A binder for this proline dipeptidase from Mycoplasmatota faces a chemically mixed site: strands rich in asparagine and tyrosine, helices bearing methionine and isoleucine, and charged loops. Covering oily side chains is generally favorable, but every polar group taken out of water needs a new partner. Nothing here rests on a binding measurement; all structures and effects are predicted.

The target sequence: MKIYEIKKSKFIGYLLDVESIEDIKNKINKLRTQHKKARHVVYAYQFIDNNNNVRNAYTDDKEPKGVAGIPLMMLLNNKKISNKAIVIIRYFGGVELGKSNLLRAYLHTAKLVLENE

The starting minibinder, 65 residues long: MTIKLDENKTLEPIYDDDDDWVEYKVEDDNGRTLSFQIPRSDATTPEDIVEAAKNQARIHFGLIQ

Here is the predicted structure of the unmutated complex.
């Protein structure tokens, strides 16, 4: 778990193992329950299933399109990270960030959770 | 509804009863299948679904800058 704060918004990043679709859905639901007051639960994941097929997904979770899910998915793919999920919880701090700063905040948080990879 | 990504790649829908996701698959150049899910909350119109599916496939194949 890593924490990044900017302009009163708080970003909490997690790097999770992914074993199956059911596994990652349960882990994400658990995080949503632990962070009920969070404005957004953004994620990207990629894993190889038991049939040797690649499975992936991402979401912006009501953030502006393209500021979170796509950059996180690109980060996983560019670093060739598999069987992992990046999940970022955002608490809104009362100050709008704009799309560019929001994208940079999500990427910064994601890079913090990937530092030991 | 199938989606043509380019002359060699077509995204095929996986029709299931999942209320939270739309799922697509596509074969890569090695015959491996990529299956990806688009949250219905992220893509509410058919046009948004098509755009999201194309973007997700393009990311996988390294076609996005």
């Amino acid at each position: 778990m890593k924490i990044y704060e900017i302009k009163k918004s708080k970003f909490i990043g997690y790097l999770l193992d992914v074993e199956s679709i059911e596994d990652i859905k349960n882990k994400i639901n658990k995080l949503r329950t632990q962070h009920k007051k969070a404005r957004h639960v953004v994620y990207a994941y990629q894993f190889i299933d038991n049939n040797n097929n690649v499975r992936n997904a991402y979401t912006d979770d009501k953030e502006p399109k393209g500021v979170a899910g796509i950059p996180l998915m690109m980060l996983l793919n560019n670093k060739k990270i598999s069987n992992k999920a990046i999940v970022i919880i955002r608490y809104f701090g009362g100050v709008e960030l704009g799309k560019s700063n929001l994208l940079r905040a999500y990427l910064h948080t994601a890079k913090l959770v990937l530092e030991n990879e | 509804m199938t989606i043509k990504l380019d002359e060699n790649k077509t995204l095929e829908p996986i029709y299931d009863d999942d209320d939270d996701w739309v799922e697509y698959k596509v074969e890569d150049d090695n015959g491996r299948t990529l299956s990806f899910q688009i949250p219905r909350s992220d893509a509410t119109t058919p046009e948004d679904i098509v755009e999201a599916a194309k973007n997700q496939a393009r990311i996988h194949f390294g076609l996005i800058q």

Each round mutates the parent sequence, meaning the best binder so far. The model cannot place the starting design on the target with confidence.

## Round 1: position 60

Per the model, mutating histidine 60 to arginine moves predicted binding downward. This puts a long, positively charged side chain on the binder's helix, but neither sequence docks reliably, so contacts cannot explain the drop.

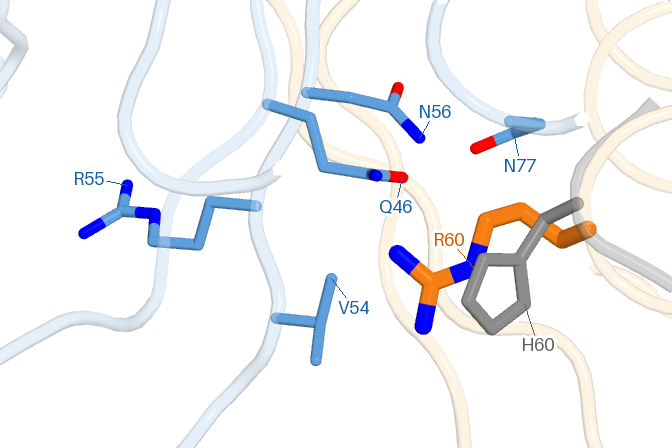
Histidine 60 to arginine near target Gln46, Val54 and Asn56, with the old side chain gray, the new one orange and target residues blue. These views use one predicted model apiece and draw its polar contacts as dashes; the text follows the consensus of the predictions, so the two can differ.

## Round 2: positions 21, 36 and 60

The variant with tryptophan 21 to serine, phenylalanine 36 to tyrosine and histidine 60 to phenylalanine is predicted to bind less strongly. The binder's third strand loses a large ring, its fourth gains a hydroxyl and its helix becomes oilier. With no dependable pose, the cause stays unknown.

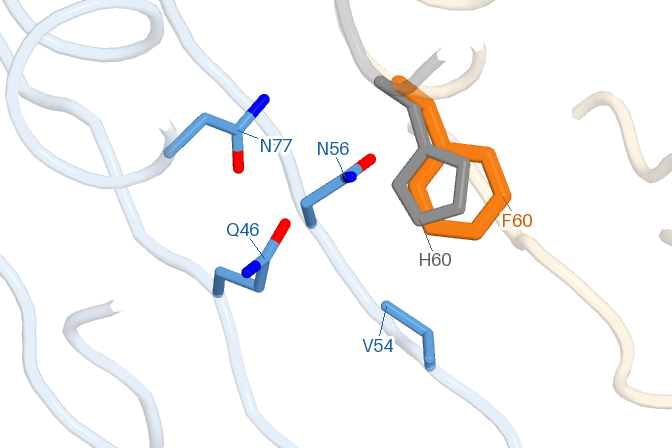
Histidine 60 to phenylalanine, with target Gln46, Val54 and Asn56.

## Round 3: position 37

Carrying glutamine 37 to tyrosine, the design is expected to be a weaker binder than its parent. An aromatic ring replaces an amide on the fourth strand, but the placement remains uncertain and offers no explanation.

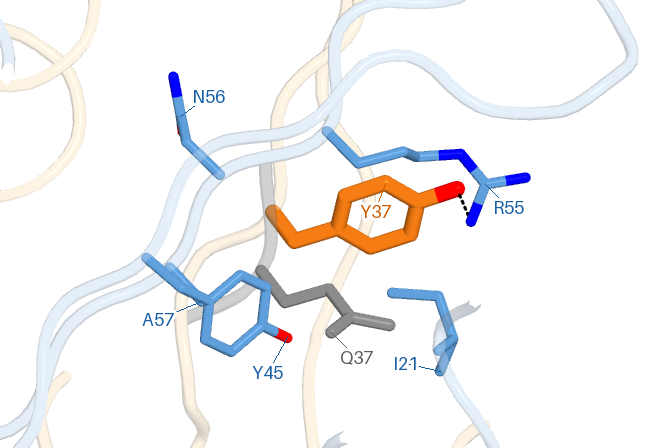
Glutamine 37 to tyrosine, with target Ile21, Tyr45 and Arg55.

## Round 4: position 35

Grafting serine 35 to isoleucine onto the parent sequence greatly improves its predicted grip, and a confident pose appears. The binder's Ile35 rests against target Asn53 and Arg55, while its backbone hydrogen-bonds to the backbone of target Val54 and Asn56. The binder's fourth strand thus pairs with a target strand.

Serine has the same backbone groups, so why might the side chain matter? Isoleucine branches at its beta carbon, which favors strand geometry, and it can cover the hydrocarbon portion of an arginine. Both plausibly help secure the pairing. This variant becomes the parent sequence.

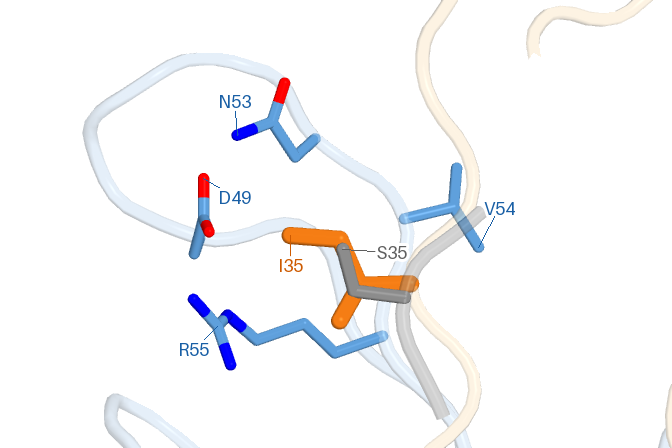
Serine 35 to isoleucine, with target Asn53, Val54 and Arg55.

## Round 5: positions 23, 33 and 56

With glutamate 23 to leucine, threonine 33 to asparagine and glutamine 56 to glutamate, the modelled interaction loses much of its strength, and the pose becomes uncertain. In the parent, binder Glu23 forms a salt bridge with target Arg55, and binder Thr33 touches target Asn53 and pairs with the target's Val54 backbone. The binder's Gln56 hydrogen-bonds to target Asn56 and leans on target Tyr58.

Leucine cannot form a salt bridge, asparagine suits strands less well, and glutamate lacks the amide's hydrogen-bond donor. Any of these could contribute.

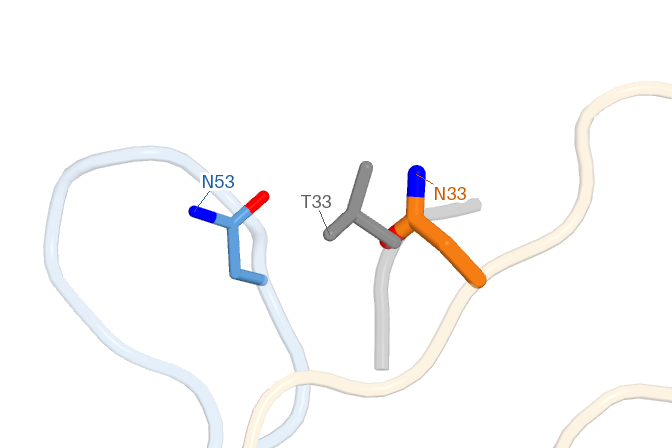
Threonine 33 to asparagine beside target Asn53, with the variant laid onto the parent's pose.

## Round 6: position 19

After aspartate 19 to lysine, predicted binding moves neither up nor down. Neither side chain at this binder loop position keeps a lasting contact with the target, which probably explains why reversing the charge matters so little. The parent is kept.

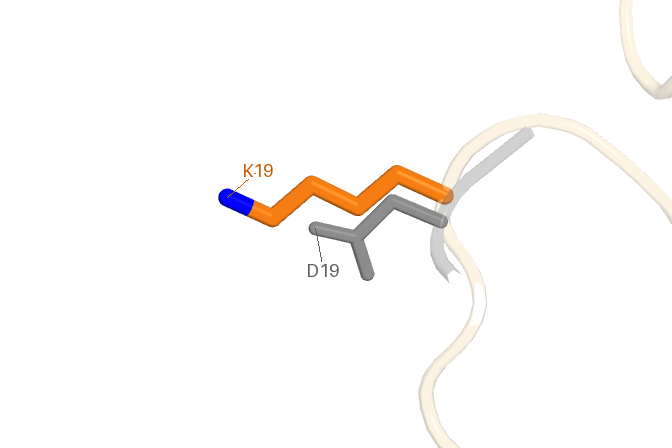
Aspartate 19 to lysine, with no target residue near enough to draw.

## Round 7: positions 37, 59 and 65

The variant with glutamine 37 to methionine, isoleucine 59 to arginine and glutamine 65 to leucine is predicted to bind far less strongly, and no longer docks convincingly. In the parent, binder Gln37 hydrogen-bonds to target Tyr45, and binder Gln65 only grazes target Met74. The binder's Ile59 nestles among target Tyr58, Ile70, Met73 and Met74. Forcing a charge into that oily patch is a likely culprit, though the mutation is not tested alone.

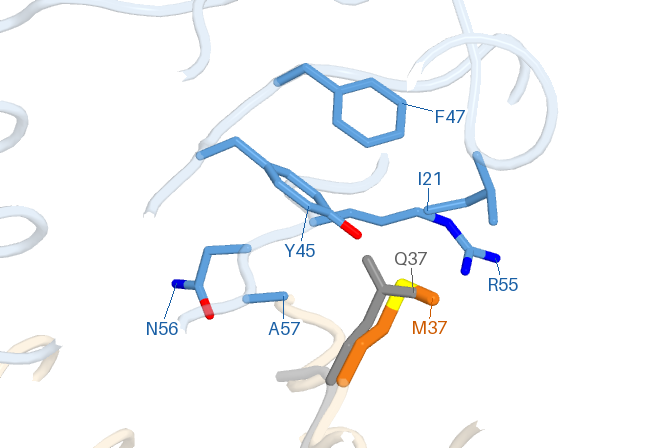
Glutamine 37 to methionine, with target Ile21, Tyr45 and Arg55.

## Round 8: position 42

Carrying aspartate 42 to histidine, the binder is predicted to be no stronger or weaker than its parent. Both loop residues touch target Thr59 and hydrogen-bond to it, suggesting that this contact does not require a negative charge. The parent stays.

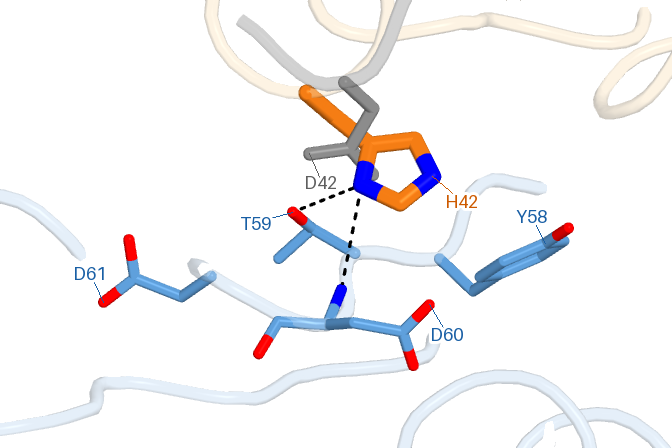
Aspartate 42 to histidine, with target Thr59, Asp60 and Asp61.

## Round 9: position 32

Introducing arginine 32 to serine loosens the predicted grip. On the fourth strand, the binder's Arg32 hydrogen-bonds to target Asn52 and lies against target Val54, whereas serine holds no steady contact. Arginine offers a hydrocarbon stem with a polar tip, and serine seems too short to do either job.

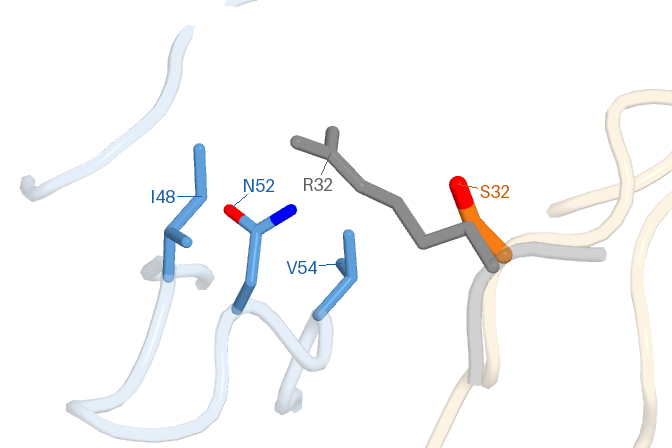
Arginine 32 to serine, with target Ile48, Asn52 and Val54.

## Round 10: positions 35, 36 and 42

With isoleucine 35 to lysine, phenylalanine 36 to tyrosine and aspartate 42 to lysine, the computed interaction weakens sharply, leaving no trustworthy pose. Lysine gives up the branching of binder Ile35 and would bring a positive charge beside target Arg55. That is a reasonable suspect, but binder Phe36, which rests on target Asn56, and binder Asp42, which bonds to target Thr59, also change.

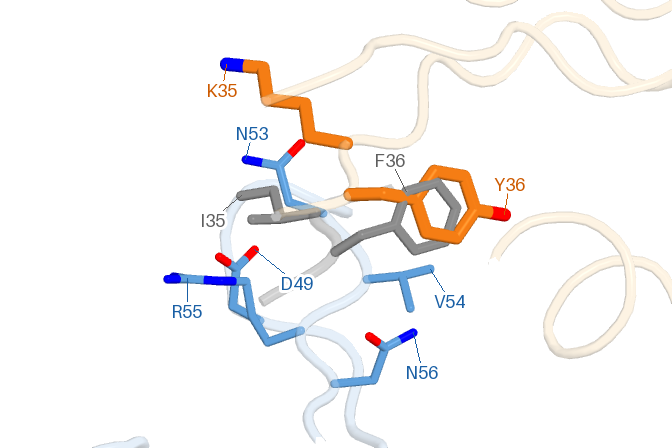
Isoleucine 35 to lysine and phenylalanine 36 to tyrosine, with target Asn53, Arg55 and Asn56.

## Round 11: positions 21, 33 and 34

After tryptophan 21 to glutamine, threonine 33 to serine and leucine 34 to phenylalanine, modelled binding falls steeply. The confident pose disappears too. In the parent, binder Trp21 covers target Ile21 and Lys25, while binder Thr33 and Leu34 meet target Asn53 and Val54, respectively. Less hydrophobic cover, lost branching or crowding by the new ring could each be responsible.

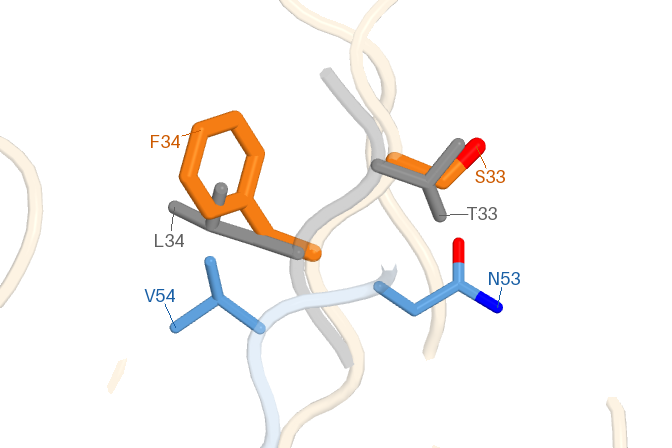
Threonine 33 to serine and leucine 34 to phenylalanine, with target Asn53 and Val54.

## Round 12: position 18

The aspartate 18 to glutamine variant is expected to bind about as strongly as its parent. The binder's loop loses a salt bridge to target Lys25, and glutamine finds no steady replacement. Salt bridges near water often contribute little, because the separated charges are already well solvated, and that may apply here. The mutation is not kept.

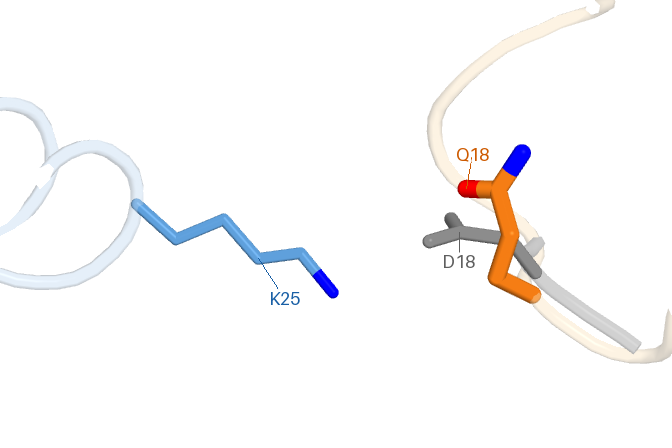
Aspartate 18 to glutamine, with target Lys25.

## Round 13: positions 20, 60 and 65

Carrying aspartate 20 to serine, histidine 60 to tyrosine and glutamine 65 to serine, the design is predicted to be much the same binder as its parent. Binder position 20 trades a salt bridge with target Lys25 for a hydrogen bond, and position 65 loses its faint touch on target Met74. Binder Tyr60 settles against target Gln46, which histidine only brushes. These changes may be individually minor or may cancel; none is carried forward.

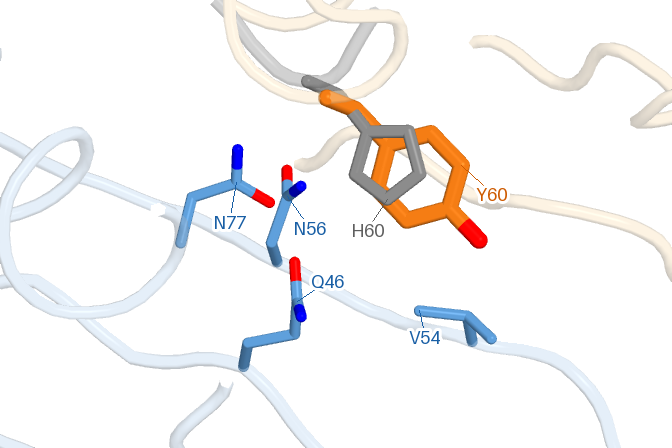
Histidine 60 to tyrosine, with target Gln46, Val54 and Asn56.

## Round 14: positions 34, 37 and 39

Grafting leucine 34 to valine, glutamine 37 to tyrosine and proline 39 to arginine onto the parent improves its predicted grip. Binder Val34 keeps the contact with target Val54. Binder Tyr37 retains the backbone pairing with target Asn56 and gives up glutamine's hydrogen bond to target Tyr45. In exchange, it lies against target Ile21, Arg55 and Ala57, and hydrogen-bonds to that arginine.

Where proline hardly reaches the target, binder Arg39 hydrogen-bonds to target Thr59 and forms a salt bridge with target Asp61, despite the like charge of target Arg32 nearby. Elsewhere, binder Asp20 and Trp21 let go of target Lys25.

No mutation can take the credit alone. Tyr37 fares worse in round 3, so any benefit may depend on Ile35 or the accompanying mutations. All three enter the parent sequence.

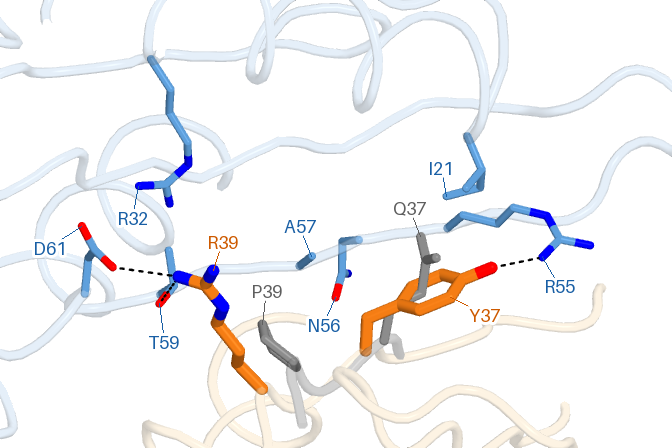
Glutamine 37 to tyrosine and proline 39 to arginine, with target Ile21, Arg55, Thr59 and Asp61.

## Round 15: positions 21, 56 and 60

With tryptophan 21 to leucine, glutamine 56 to valine and histidine 60 to arginine, the modelled interaction loses strength against the new parent. Binder Trp21 now sits on target Tyr43 and Ala57, but leucine touches target Lys25 instead. Binder Val56 cannot reproduce glutamine's hydrogen bonds to target Asn56. Binder Arg60 abandons histidine's bonds to target Gln46 and Asn56 for contact with target Val54. New salt bridges to target Arg55 and Lys65 apparently fail to compensate.

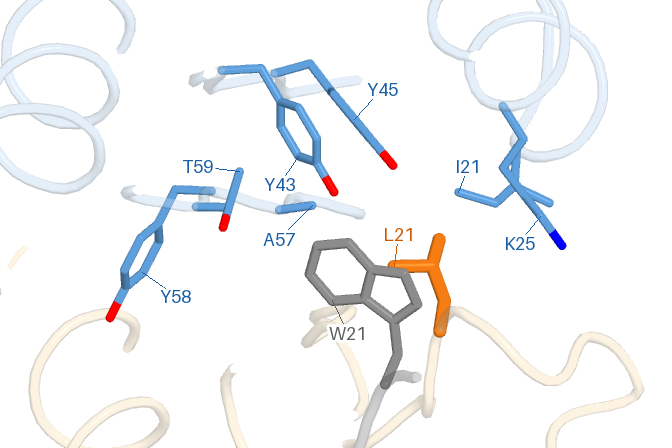
Tryptophan 21 to leucine, with target Lys25, Tyr43 and Ala57.

## Round 16: positions 35, 59 and 60

After isoleucine 35 to phenylalanine, isoleucine 59 to valine and histidine 60 to glutamine, predicted binding moves far downward. Yet binder Phe35 preserves the strand pairing, and binder Val59 still meets target Ile70, Met73 and Met74. Binder Gln60 keeps the hydrogen bond to target Asn56 but not to target Gln46, and binder Arg32 loses its bond to target Asn52. These modest changes do not fully explain so large a drop.

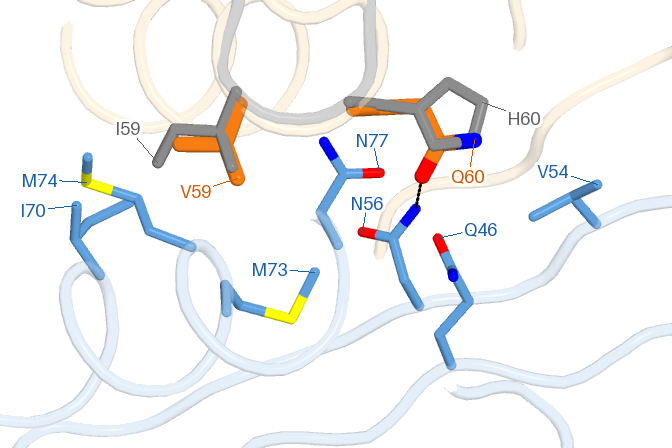
Isoleucine 59 to valine and histidine 60 to glutamine, with target Gln46, Asn56, Ile70, Met73 and Met74.

## Round 17: positions 35, 42 and 55

The variant with isoleucine 35 to valine, aspartate 42 to glutamate and asparagine 55 to alanine is predicted to bind much less strongly, and its placement becomes unreliable. Valine keeps the branching but offers less surface to target Arg55. Glutamate may disturb binder Asp42's hydrogen bonds to target Thr59 and the backbone of target Asp60, itself negatively charged. Binder Asn55 only skims target Tyr58. The three effects cannot be separated.

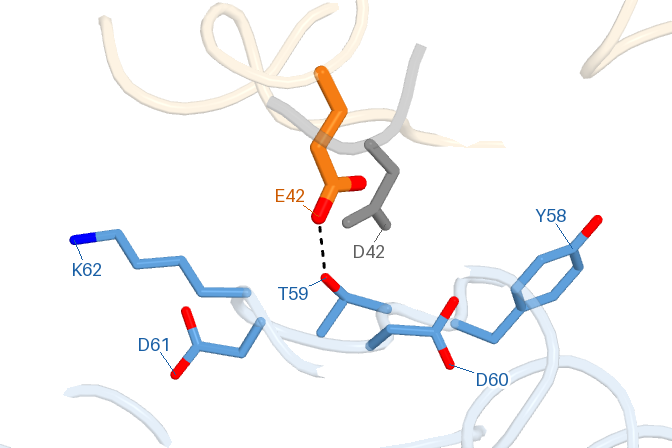
Aspartate 42 to glutamate, with target Thr59, Asp60 and Asp61.

## Round 18: position 60

Carrying histidine 60 to arginine alone, the design is expected to be a far weaker binder than its parent. As in round 15, the hydrogen bonds to target Gln46 and Asn56 vanish, and arginine lies against target Val54. The binder's Arg32 meanwhile loses hold of target Val54 and Asn52, suggesting that the new side chain displaces a useful neighbor.

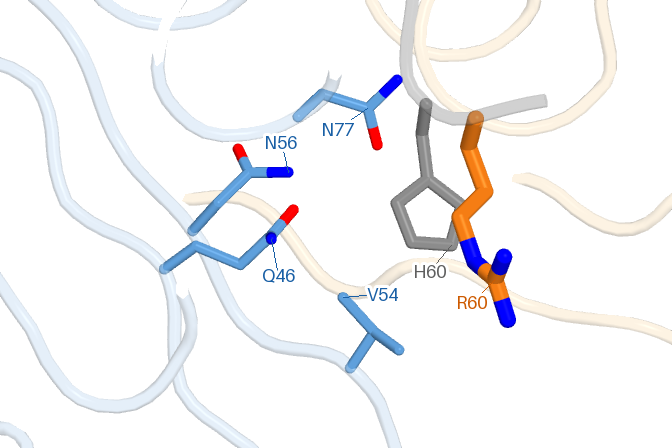
Histidine 60 to arginine, with target Gln46, Val54 and Asn56.

## What the target asks of a binder

The best design comes from round 14 and is predicted to bind far better than the start, with a confident interface. It carries serine 35 to isoleucine, leucine 34 to valine, glutamine 37 to tyrosine and proline 39 to arginine.

Its sequence: MTIKLDENKTLEPIYDDDDDWVEYKVEDDNGRTVIFYIRRSDATTPEDIVEAAKNQARIHFGLIQ

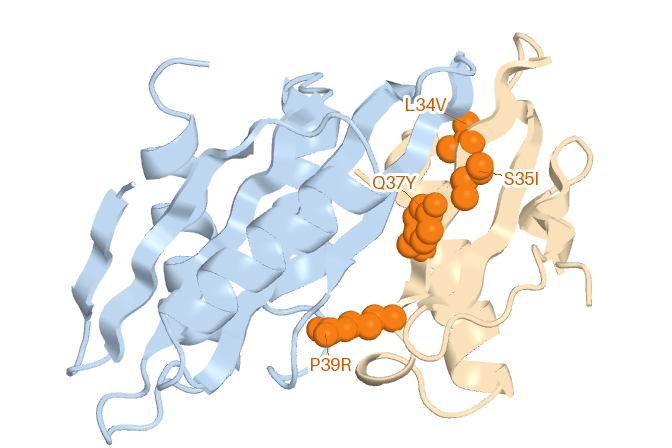
The final complex, with the target pale blue, the binder pale orange and side chains that differ from the start as orange spheres.

The predictions favor a binder strand paired with the backbone of target Val54 and Asn56, with branched, hydrophobic isoleucine at binder position 35. Along that strand, they favor a long arginine at 32 reaching target Asn52 and, as a set, valine at 34, an aromatic tyrosine at 37 and arginine at 39 facing target Asp61.

On the binder's helix, the favored arrangement has hydrophobic Ile59 against target Ile70, Met73 and Met74, flanked by the hydrogen bonds of Gln56 and His60. Support for positions 56 and 59, and for keeping binder Trp21 and Thr33, comes only from combined mutations. Binder loop positions 18 and 19 appear tolerant, and 42 accepts histidine.

The predictions argue against serine at binder positions 32 and 35, against arginine at 60 and, less certainly, against positive charge at 35 or 59.